# Side-chain requirements of a minibinder for a bacterial CGGC domain

The target is a bacterial CGGC domain protein, or possibly one domain of it.

Target sequence: MSKLVVVIQCDIVTKRCSGYACMNTFVNRKDTFADYPPDTRFLMMTCGCCCGAGLSAKLENLAKKLKKYGDAKENVTIHFASCIVSDSYHRPPCPFRNYMAQIIERKGYPLVHGTYISRMTEEKRKQGTYHAL

The starting design is a helical minibinder of 90 residues: NSPQDERLIRQLTDAFVRAGGVKDPKRIERIVRRHFERAMRQGGNMSLLFKALAAIADRRFKEGKISIRTHMRLLHHLHRAVVIYALEND

Folding the sequences together gives this model.
């Protein structure tokens, strides 16, 4: 079974964010997705609300579905979307990202921090306007 | 930090500390959001205010002044206030 990339997006941000940038960056193998084989599959889900409240349940459901459809948990890599990990022009990173990372690690998945890299945010960090937390 | 930034941080810190003693989640949300929005209207720096308040919540938890539940709740309402403000004012 080919690799599966799972992107976790901030639940609050989904009111406004379509997820298109994360998907498009993956499809074009840009930024944090550069080294994935062409047959790598893609799944997007939310963090399940703040404090990790839903994340454990979502990851348990994922593991159950992987087994049901003959997939291997070992083929999965999880990415935090850039809305969780990056200090952007419009908002700071998620304050729960380290706690969620621990949950993901305990469930046995490798975690990559980020998806797309915003060019405007990178330019402002180089100029000293924005800072990562 | 500018003198104005330090003033806004102190004002928000006072409100944020008081919110930690409130039991009703709806009241916590109103206190945190109202004071955050006021600070932004007065020219506050969103990233700086967020970092300062998150650090205050962390310190109070480490010093045993608030429970883990209160710590997580304060961070949740701070995070919501920031994201909602950003969505409404970009």
């Amino acid at each position: 079974m080919s690799k599966l990339v799972v992107v976790i997006q901030c639940d609050i941000v989904t009111k406004r964010c379509s997820g298109y940038a994360c998907m498009n960056t993956f499809v074009n193998r840009k930024d944090t997705f550069a080294d994935y084989p062409p047959d790598t599959r893609f799944l997007m889900m939310t963090c399940g609300c703040c404090c990790g409240a839903g994340l454990s349940a979502k990851l348990e459901n994922l593991a159950k579905k992987l087994k049901k459809y003959g997939d291997a948990k070992e083929n999965v890599t999880i990415h935090f979307a850039s809305c969780i990990v990056s200090d952007s022009y419009h908002r700071p990173p998620c304050p729960f990202r380290n706690y969620m990372a621990q949950i993901i690690e305990r469930k046995g998945y490798p975690l990559v921090h980020g998806t797309y890299i915003s060019r405007m945010t990178e330019e402002k960090r180089k100029q000293g306007t924005y800072h990562a937390l | 930090n500018s003198p104005q930034d330090e003033r806004l941080i102190r004002q928000l810190t006072d409100a944020f500390v008081r919110a930690g003693g409130v039991k009703d989640p709806k009241r916590i949300e109103r206190i945190v959001r109202r004071h955050f929005e006021r600070a932004m209207r007065q020219g506050g720096n969103m990233s700086l205010l967020f970092k300062a308040l998150a650090a205050i919540a962390d310190r109070r938890f480490k010093e045993g002044k608030i429970s883990i539940r209160t710590h997580m709740r304060l961070l949740h309402h701070l995070h919501r206030a920031v994201v909602i403000y950003a969505l409404e004012n970009d």

The target's site combines a loop stretch from Asp87 to Phe96, which includes Pro92, Pro93 and Pro95, with a cysteine-rich loop around Cys51 and a helical patch bearing Ile12 and Arg16. The binder faces it with helices 3 and 4. All structures and binding outcomes described here are computed, and none has been measured. Mutations are always in the binder, and each mutant is built on and compared with the baseline, the best design up to that point.

## The rim and the helix 3 face

In comparison to the baseline, the binder carrying Ala86Asp shows essentially no change in predicted affinity. On helix 4, the alanine only grazes target His90, whereas the aspartate lies against target Arg91 and forms a salt bridge with it. The charges are complementary, but an exposed ion pair may barely repay the cost of displacing water. The baseline stands.

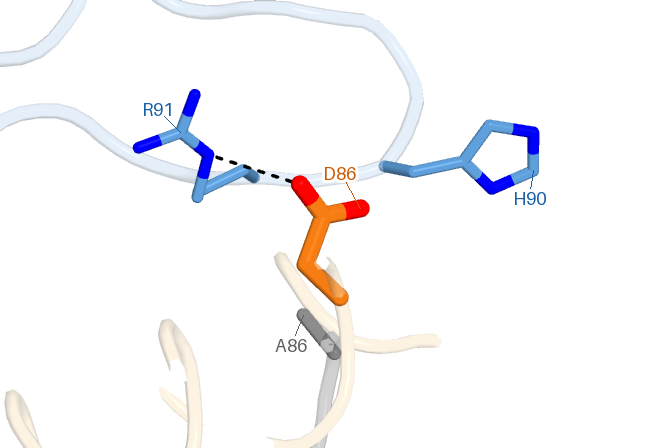
Ala86Asp beside target His90 and Arg91, with the old side chain in gray, the new one in orange and target residues in blue. Dashes in these pictures mark polar contacts in a single prediction; the discussion ignores those that don't recur across predictions.

For modelled binding, Asp14Asn+Ile31Val+Glu37Arg+Glu63Ala is inconsequential. These positions, spread over helices 1 to 3, make no lasting contact with the target before or after, which probably explains why even a charge reversal passes unnoticed. None is retained.

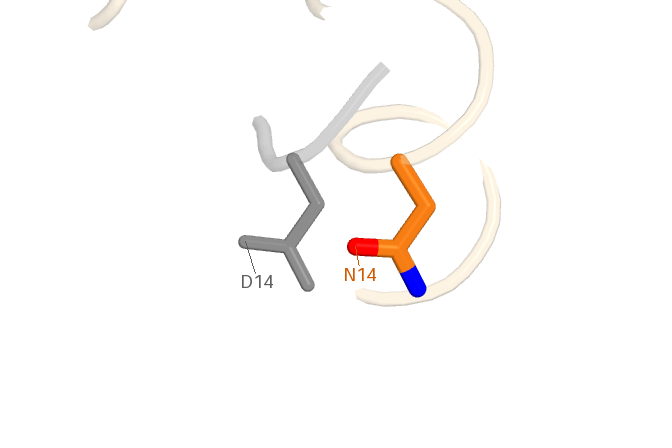
Asp14Asn, with no target residue near enough to be drawn.

The Phe50Trp+Lys51Glu+Met72Phe+Arg80Ser mutant is predicted to bind about as strongly as the baseline. On helix 3, tryptophan keeps the phenylalanine's contacts with target Pro92 and Pro95 but loses Leu133, while position 51 stays marginal. On helix 4, Phe72 keeps target Phe96 but loses Cys51, and Ser80 scarcely reaches target Ile12, against which the arginine rested. Gains and losses could be cancelling, and the set is not kept.

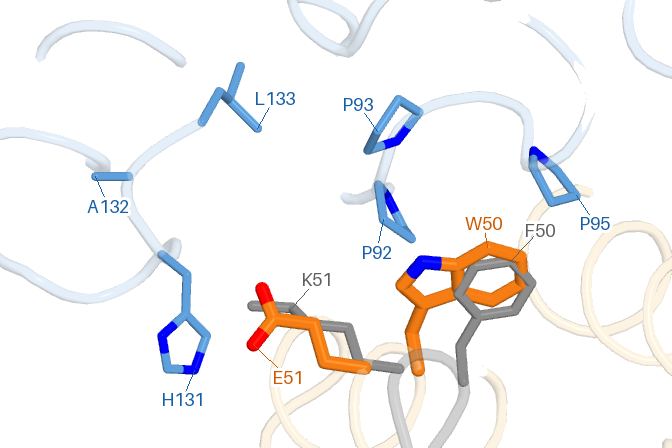
Phe50Trp and Lys51Glu near target Pro92, Pro95 and His131 to Leu133.

As far as computed binding goes, Ser47Asp is beneficial. The serine on helix 3 only brushes target Asp87. The aspartate packs against target Pro92, as the binder's Val83 now also does. It brings its negative charge close to target Asp87, which should be unfavorable, so the inference is that closer packing outweighs the repulsion. Asp47 enters the baseline.

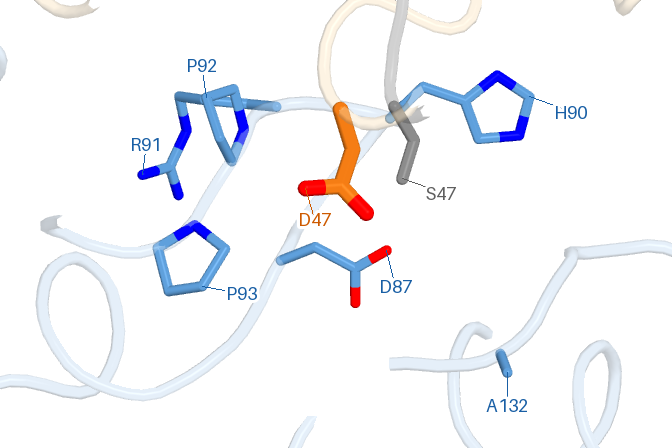
Ser47Asp among target Asp87, His90, Arg91 and Pro92.

## Helix 4 and the neighboring surface

His76Asn, within the binding region of helix 4, favors binding in the prediction. The histidine lies against target Cys50 and Phe96, and the asparagine against Cys51 and Phe96. One turn along, the binder's His79 gains a hydrogen bond to the backbone of target Pro92. The smaller side chain may let the helix settle closer to that loop. Asn76 is carried forward.

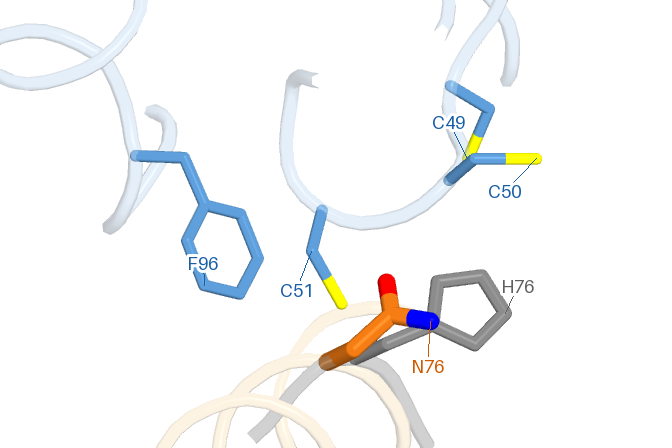
His76Asn beside target Cys49, Cys50, Cys51 and Phe96.

Relative to this baseline, the binder carrying Ala55Lys shows no real change in expected affinity. Neither residue at this helix 3 position steadily touches the target, so the added charge presumably has no partner there. Alanine stays.

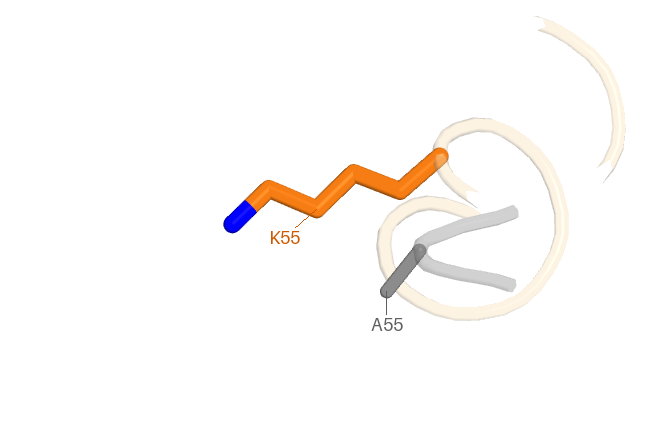
Ala55Lys, with no target residue within drawing range.

For predicted binding, Asp47Glu+Lys51Ala+Leu75Lys+Arg80Tyr is severely harmful, and the mutant cannot be placed reliably on the target. In the baseline, Asp47 meets target Asp87 and Pro92, Lys51 is peripheral, Leu75 covers target Phe96 and Arg80 rests on target Ile12. Putting a charge into the hydrophobic contact at 75 is a plausible cause, but no mutation is isolated. The set is discarded.

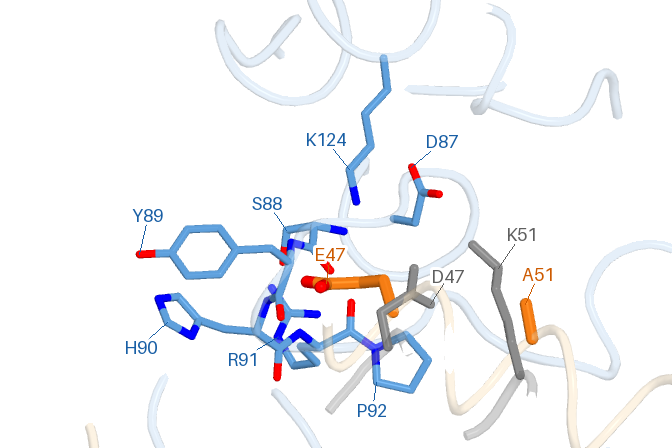
Asp47Glu and Lys51Ala, laid onto the earlier design's pose, near target Asp87 to Pro92 and Lys124.

The Arg30Lys+Asp47Ser+Leu87Pro+Glu88Asp mutant is modelled to bind far less strongly than the baseline. Position 30 is remote and 88 marginal. Ser47 hydrogen-bonds to target Asp87 and, backbone to backbone, to Tyr89. Proline, which tends to disrupt helices, gives up the leucine's packing and backbone hydrogen bond with target Arg16. The binder shifts and finds some new contacts, but Asn76 leaves target Cys51 and Phe96, and His79 loses its bond to target Pro92. The blame cannot be apportioned, and the baseline is unchanged.

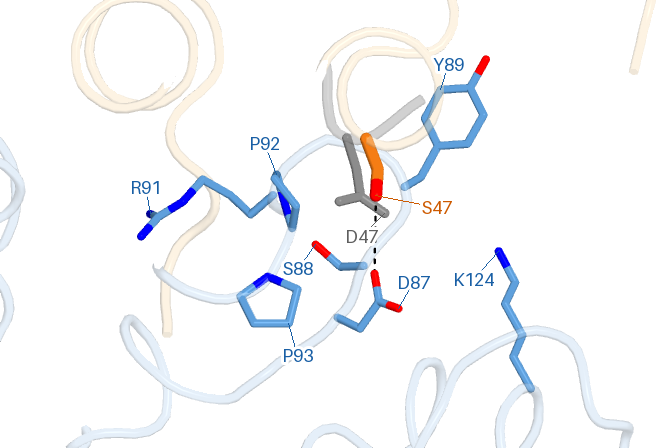
Asp47Ser near target Asp87, Tyr89 and Pro92.

As far as predicted binding goes, Arg80Lys is highly detrimental and is dropped. The arginine packs against target Ile12, while the lysine mutant has no dependable bound position. Keeping the positive charge is evidently insufficient. Yet serine was tolerated here alongside other mutations on an earlier baseline, so arginine is not an absolute requirement, and the contacts leave the size of this loss unexplained.

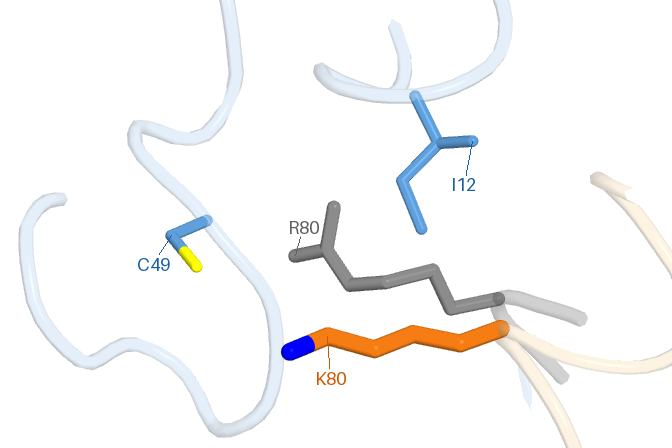
Arg80Lys beside target Ile12 and Cys49.

## Contacts along the proline-rich loop

Asp47Gln+Ala86Val+Leu87Glu+Glu88Gln, within the binding region, strongly disfavors computed binding. Locally the changes look reasonable. Gln47 replaces repulsion from target Asp87 with a hydrogen bond and also bonds to the target Ser88 backbone. Val86 reaches target His90, Glu87 preserves the contacts with target Arg16, and Gln88 gives up only a faint one. However, the binder's His79 loses its packing on target Pro92 and its hydrogen bonds to the Pro92 and Pro93 backbone. Peripheral gains seem a poor exchange for that central attachment, and the set is rejected.

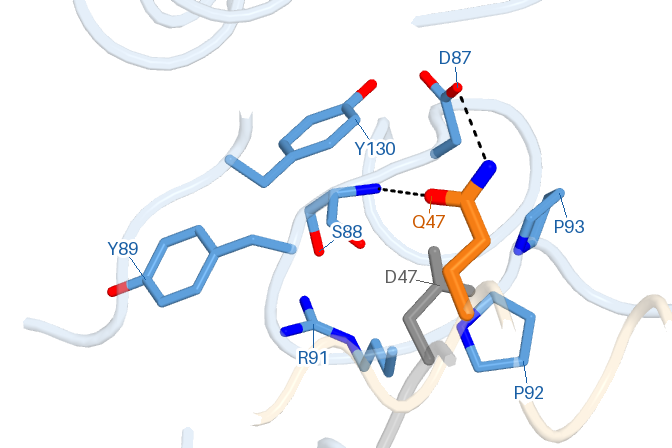
Asp47Gln near target Asp87, Ser88 and Pro92.

Compared with the baseline, the binder carrying Asp47Ser alone shows a large loss of predicted affinity. The aspartate's packing against target Asp87 and Pro92 gives way to a complex that cannot be modelled with confidence. This agrees in direction with the earlier gain from Ser47Asp, and shows that proline is not needed to account for the loss in the mutant that also carried Leu87Pro. Asp47 remains.

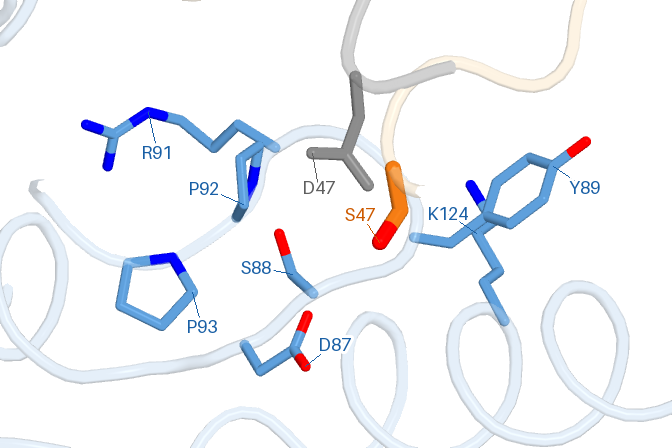
Asp47Ser as a single mutation, near target Asp87, Tyr89 and Pro92.

For modelled binding, Asn76Asp+Arg80Leu+Val82Met+Ala86Leu is very harmful, and no trustworthy complex emerges. The set adds a charge where Asn76 meets target Cys51 and Phe96, replaces the arginine on target Ile12, lengthens the residue on target Pro92 and enlarges the previously free position 86. Burial of charge or crowding could be responsible. None of these is kept.

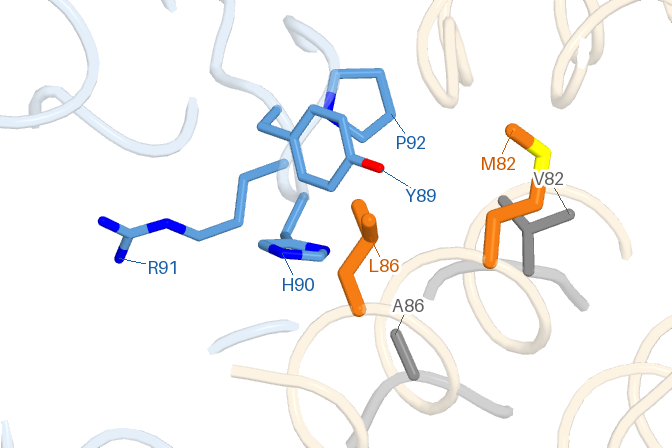
Ala86Leu and Val82Met beside target Tyr89, His90, Arg91 and Pro92.

The Phe50Arg mutant is expected to bind much less strongly than the baseline, and its placement on the target is uncertain. Phenylalanine lies against target Pro92 and Pro95, whose rings pair well with an aromatic face. A flexible, charged side chain is probably a poor substitute, and Phe50 stays.

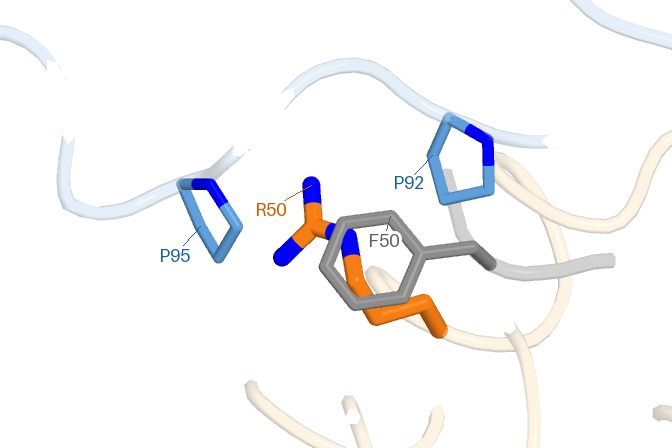
Phe50Arg beside target Pro92 and Pro95.

## Helix 3 and its adjoining segments

As far as predicted binding goes, His35Glu+Gln42Asn+Gly44Pro+Asp47Thr is beneficial. Positions 35, in helix 2, and 42, in the following loop, stay clear of the target, and 44 still only skims target His90. Thr47 trades the repulsion from target Asp87 for a hydrogen bond, keeps the packing on Pro92, and adds packing on His90 and hydrogen bonds to the His90 and Arg91 backbone. The binder's Asn45 also bonds to target His90, while His79 and Ile84 gain packing on target Pro93 and Ile12, respectively. Proline may stiffen the loop in a suitable shape, but the credit belongs to the set, which becomes the baseline.

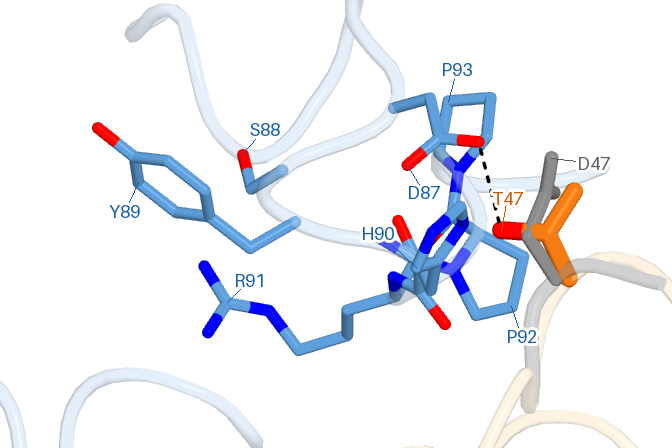
Asp47Thr among target Asp87, His90, Arg91 and Pro92.

Phe50Met, within the binding region, strongly disfavors binding in the model. Methionine still touches target Pro92 and Pro95, but the binder's Asn45 and Met46 lose their hydrogen bonds to target His90, which bonds to the binder's Asp90 instead. Hydrophobicity alone thus appears insufficient. Given the loss with arginine and the apparent tolerance of tryptophan, a flat aromatic ring is the likely requirement. Phe50 is retained.

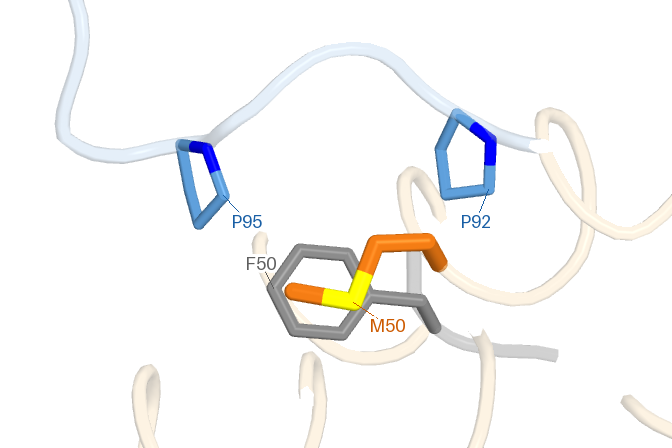
Phe50Met against target Pro92 and Pro95.

Against the baseline, the binder carrying Thr47Ser shows about the same predicted affinity. Serine keeps the hydrogen bond to target Asp87, but the contacts of binder positions 45 to 47 move from target His90 toward Tyr89. The binder's Asn42 also bonds to target Tyr89, and Lys51 forms a salt bridge with target Asp87. Since serine fared badly before the mutations at 35, 42 and 44, these probably help to accommodate a small hydroxyl residue. Thr47 stays.

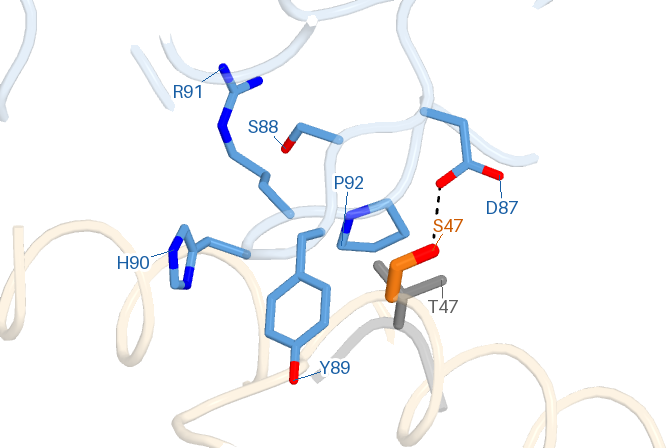
Thr47Ser near target Asp87, Tyr89 and His90.

For computed binding, Phe61Leu is inconsequential. Neither side chain at this helix 3 position makes a stable target contact, in contrast to the aromatic residue at 50. It is not adopted.

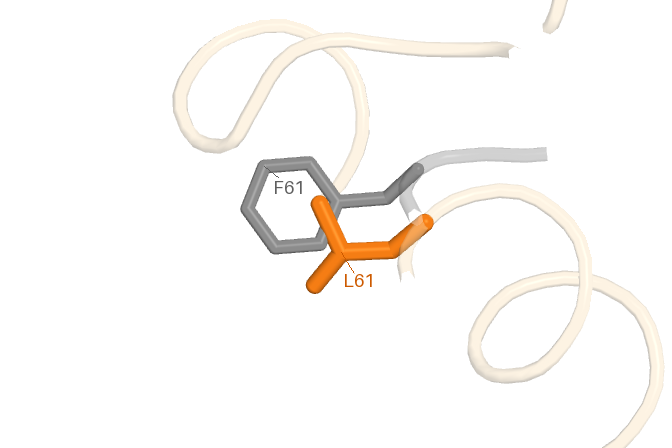
Phe61Leu, with no target residue close enough to appear.

The Ala55Lys mutant, now made on this baseline, is predicted to bind about as strongly as its parent. The position again lies outside the interface, and the alanine is kept.

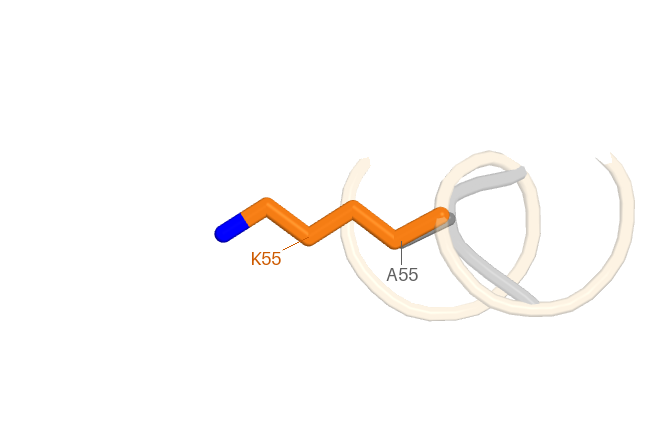
Ala55Lys on this baseline, with no target residue near enough to be shown.

## What the target wants from a binder

The best design carries His35Glu+Gln42Asn+Gly44Pro+Ser47Thr+His76Asn. It is predicted to bind far better than the starting design, through a confidently modelled interface.

Final sequence: NSPQDERLIRQLTDAFVRAGGVKDPKRIERIVRREFERAMRNGPNMTLLFKALAAIADRRFKEGKISIRTHMRLLNHLHRAVVIYALEND

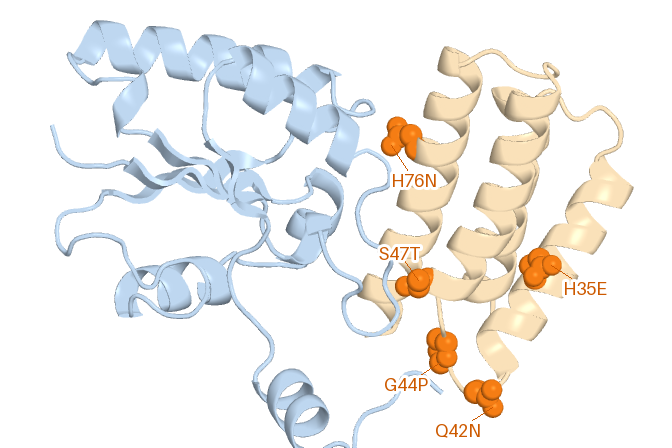
The final complex, with the target in pale blue, the binder in pale orange and the side chains that differ from the start as orange spheres.

The predictions favor a binder that grips the target's proline-rich loop with both helices. Position 50 appears to need an aromatic ring against target Pro92 and Pro95, while His79 hydrogen-bonds to the backbone of target Pro92 and Pro93, with Val82 and Val83 packing alongside. At 47 they favor threonine or serine bonded to target Asp87, in the company of Glu35, Asn42 and Pro44. Without those three, aspartate is preferred to serine.

Along helix 4, the favored arrangement has hydrophobic Met72 and Leu75 and the small, neutral Asn76 against target Phe96, Arg80 and Ile84 on target Ile12, and Leu87 on target Arg16. Of these, only positions 76 and 80 are tested singly.

The predictions argue against arginine or methionine at 50, lysine at 80 and changes that pull His79 off the loop. More tentatively, they discourage charges at 75 or 76 and proline at 87. A salt bridge at the rim, or a change at a distant position such as 55 or 61, is expected to offer little by itself.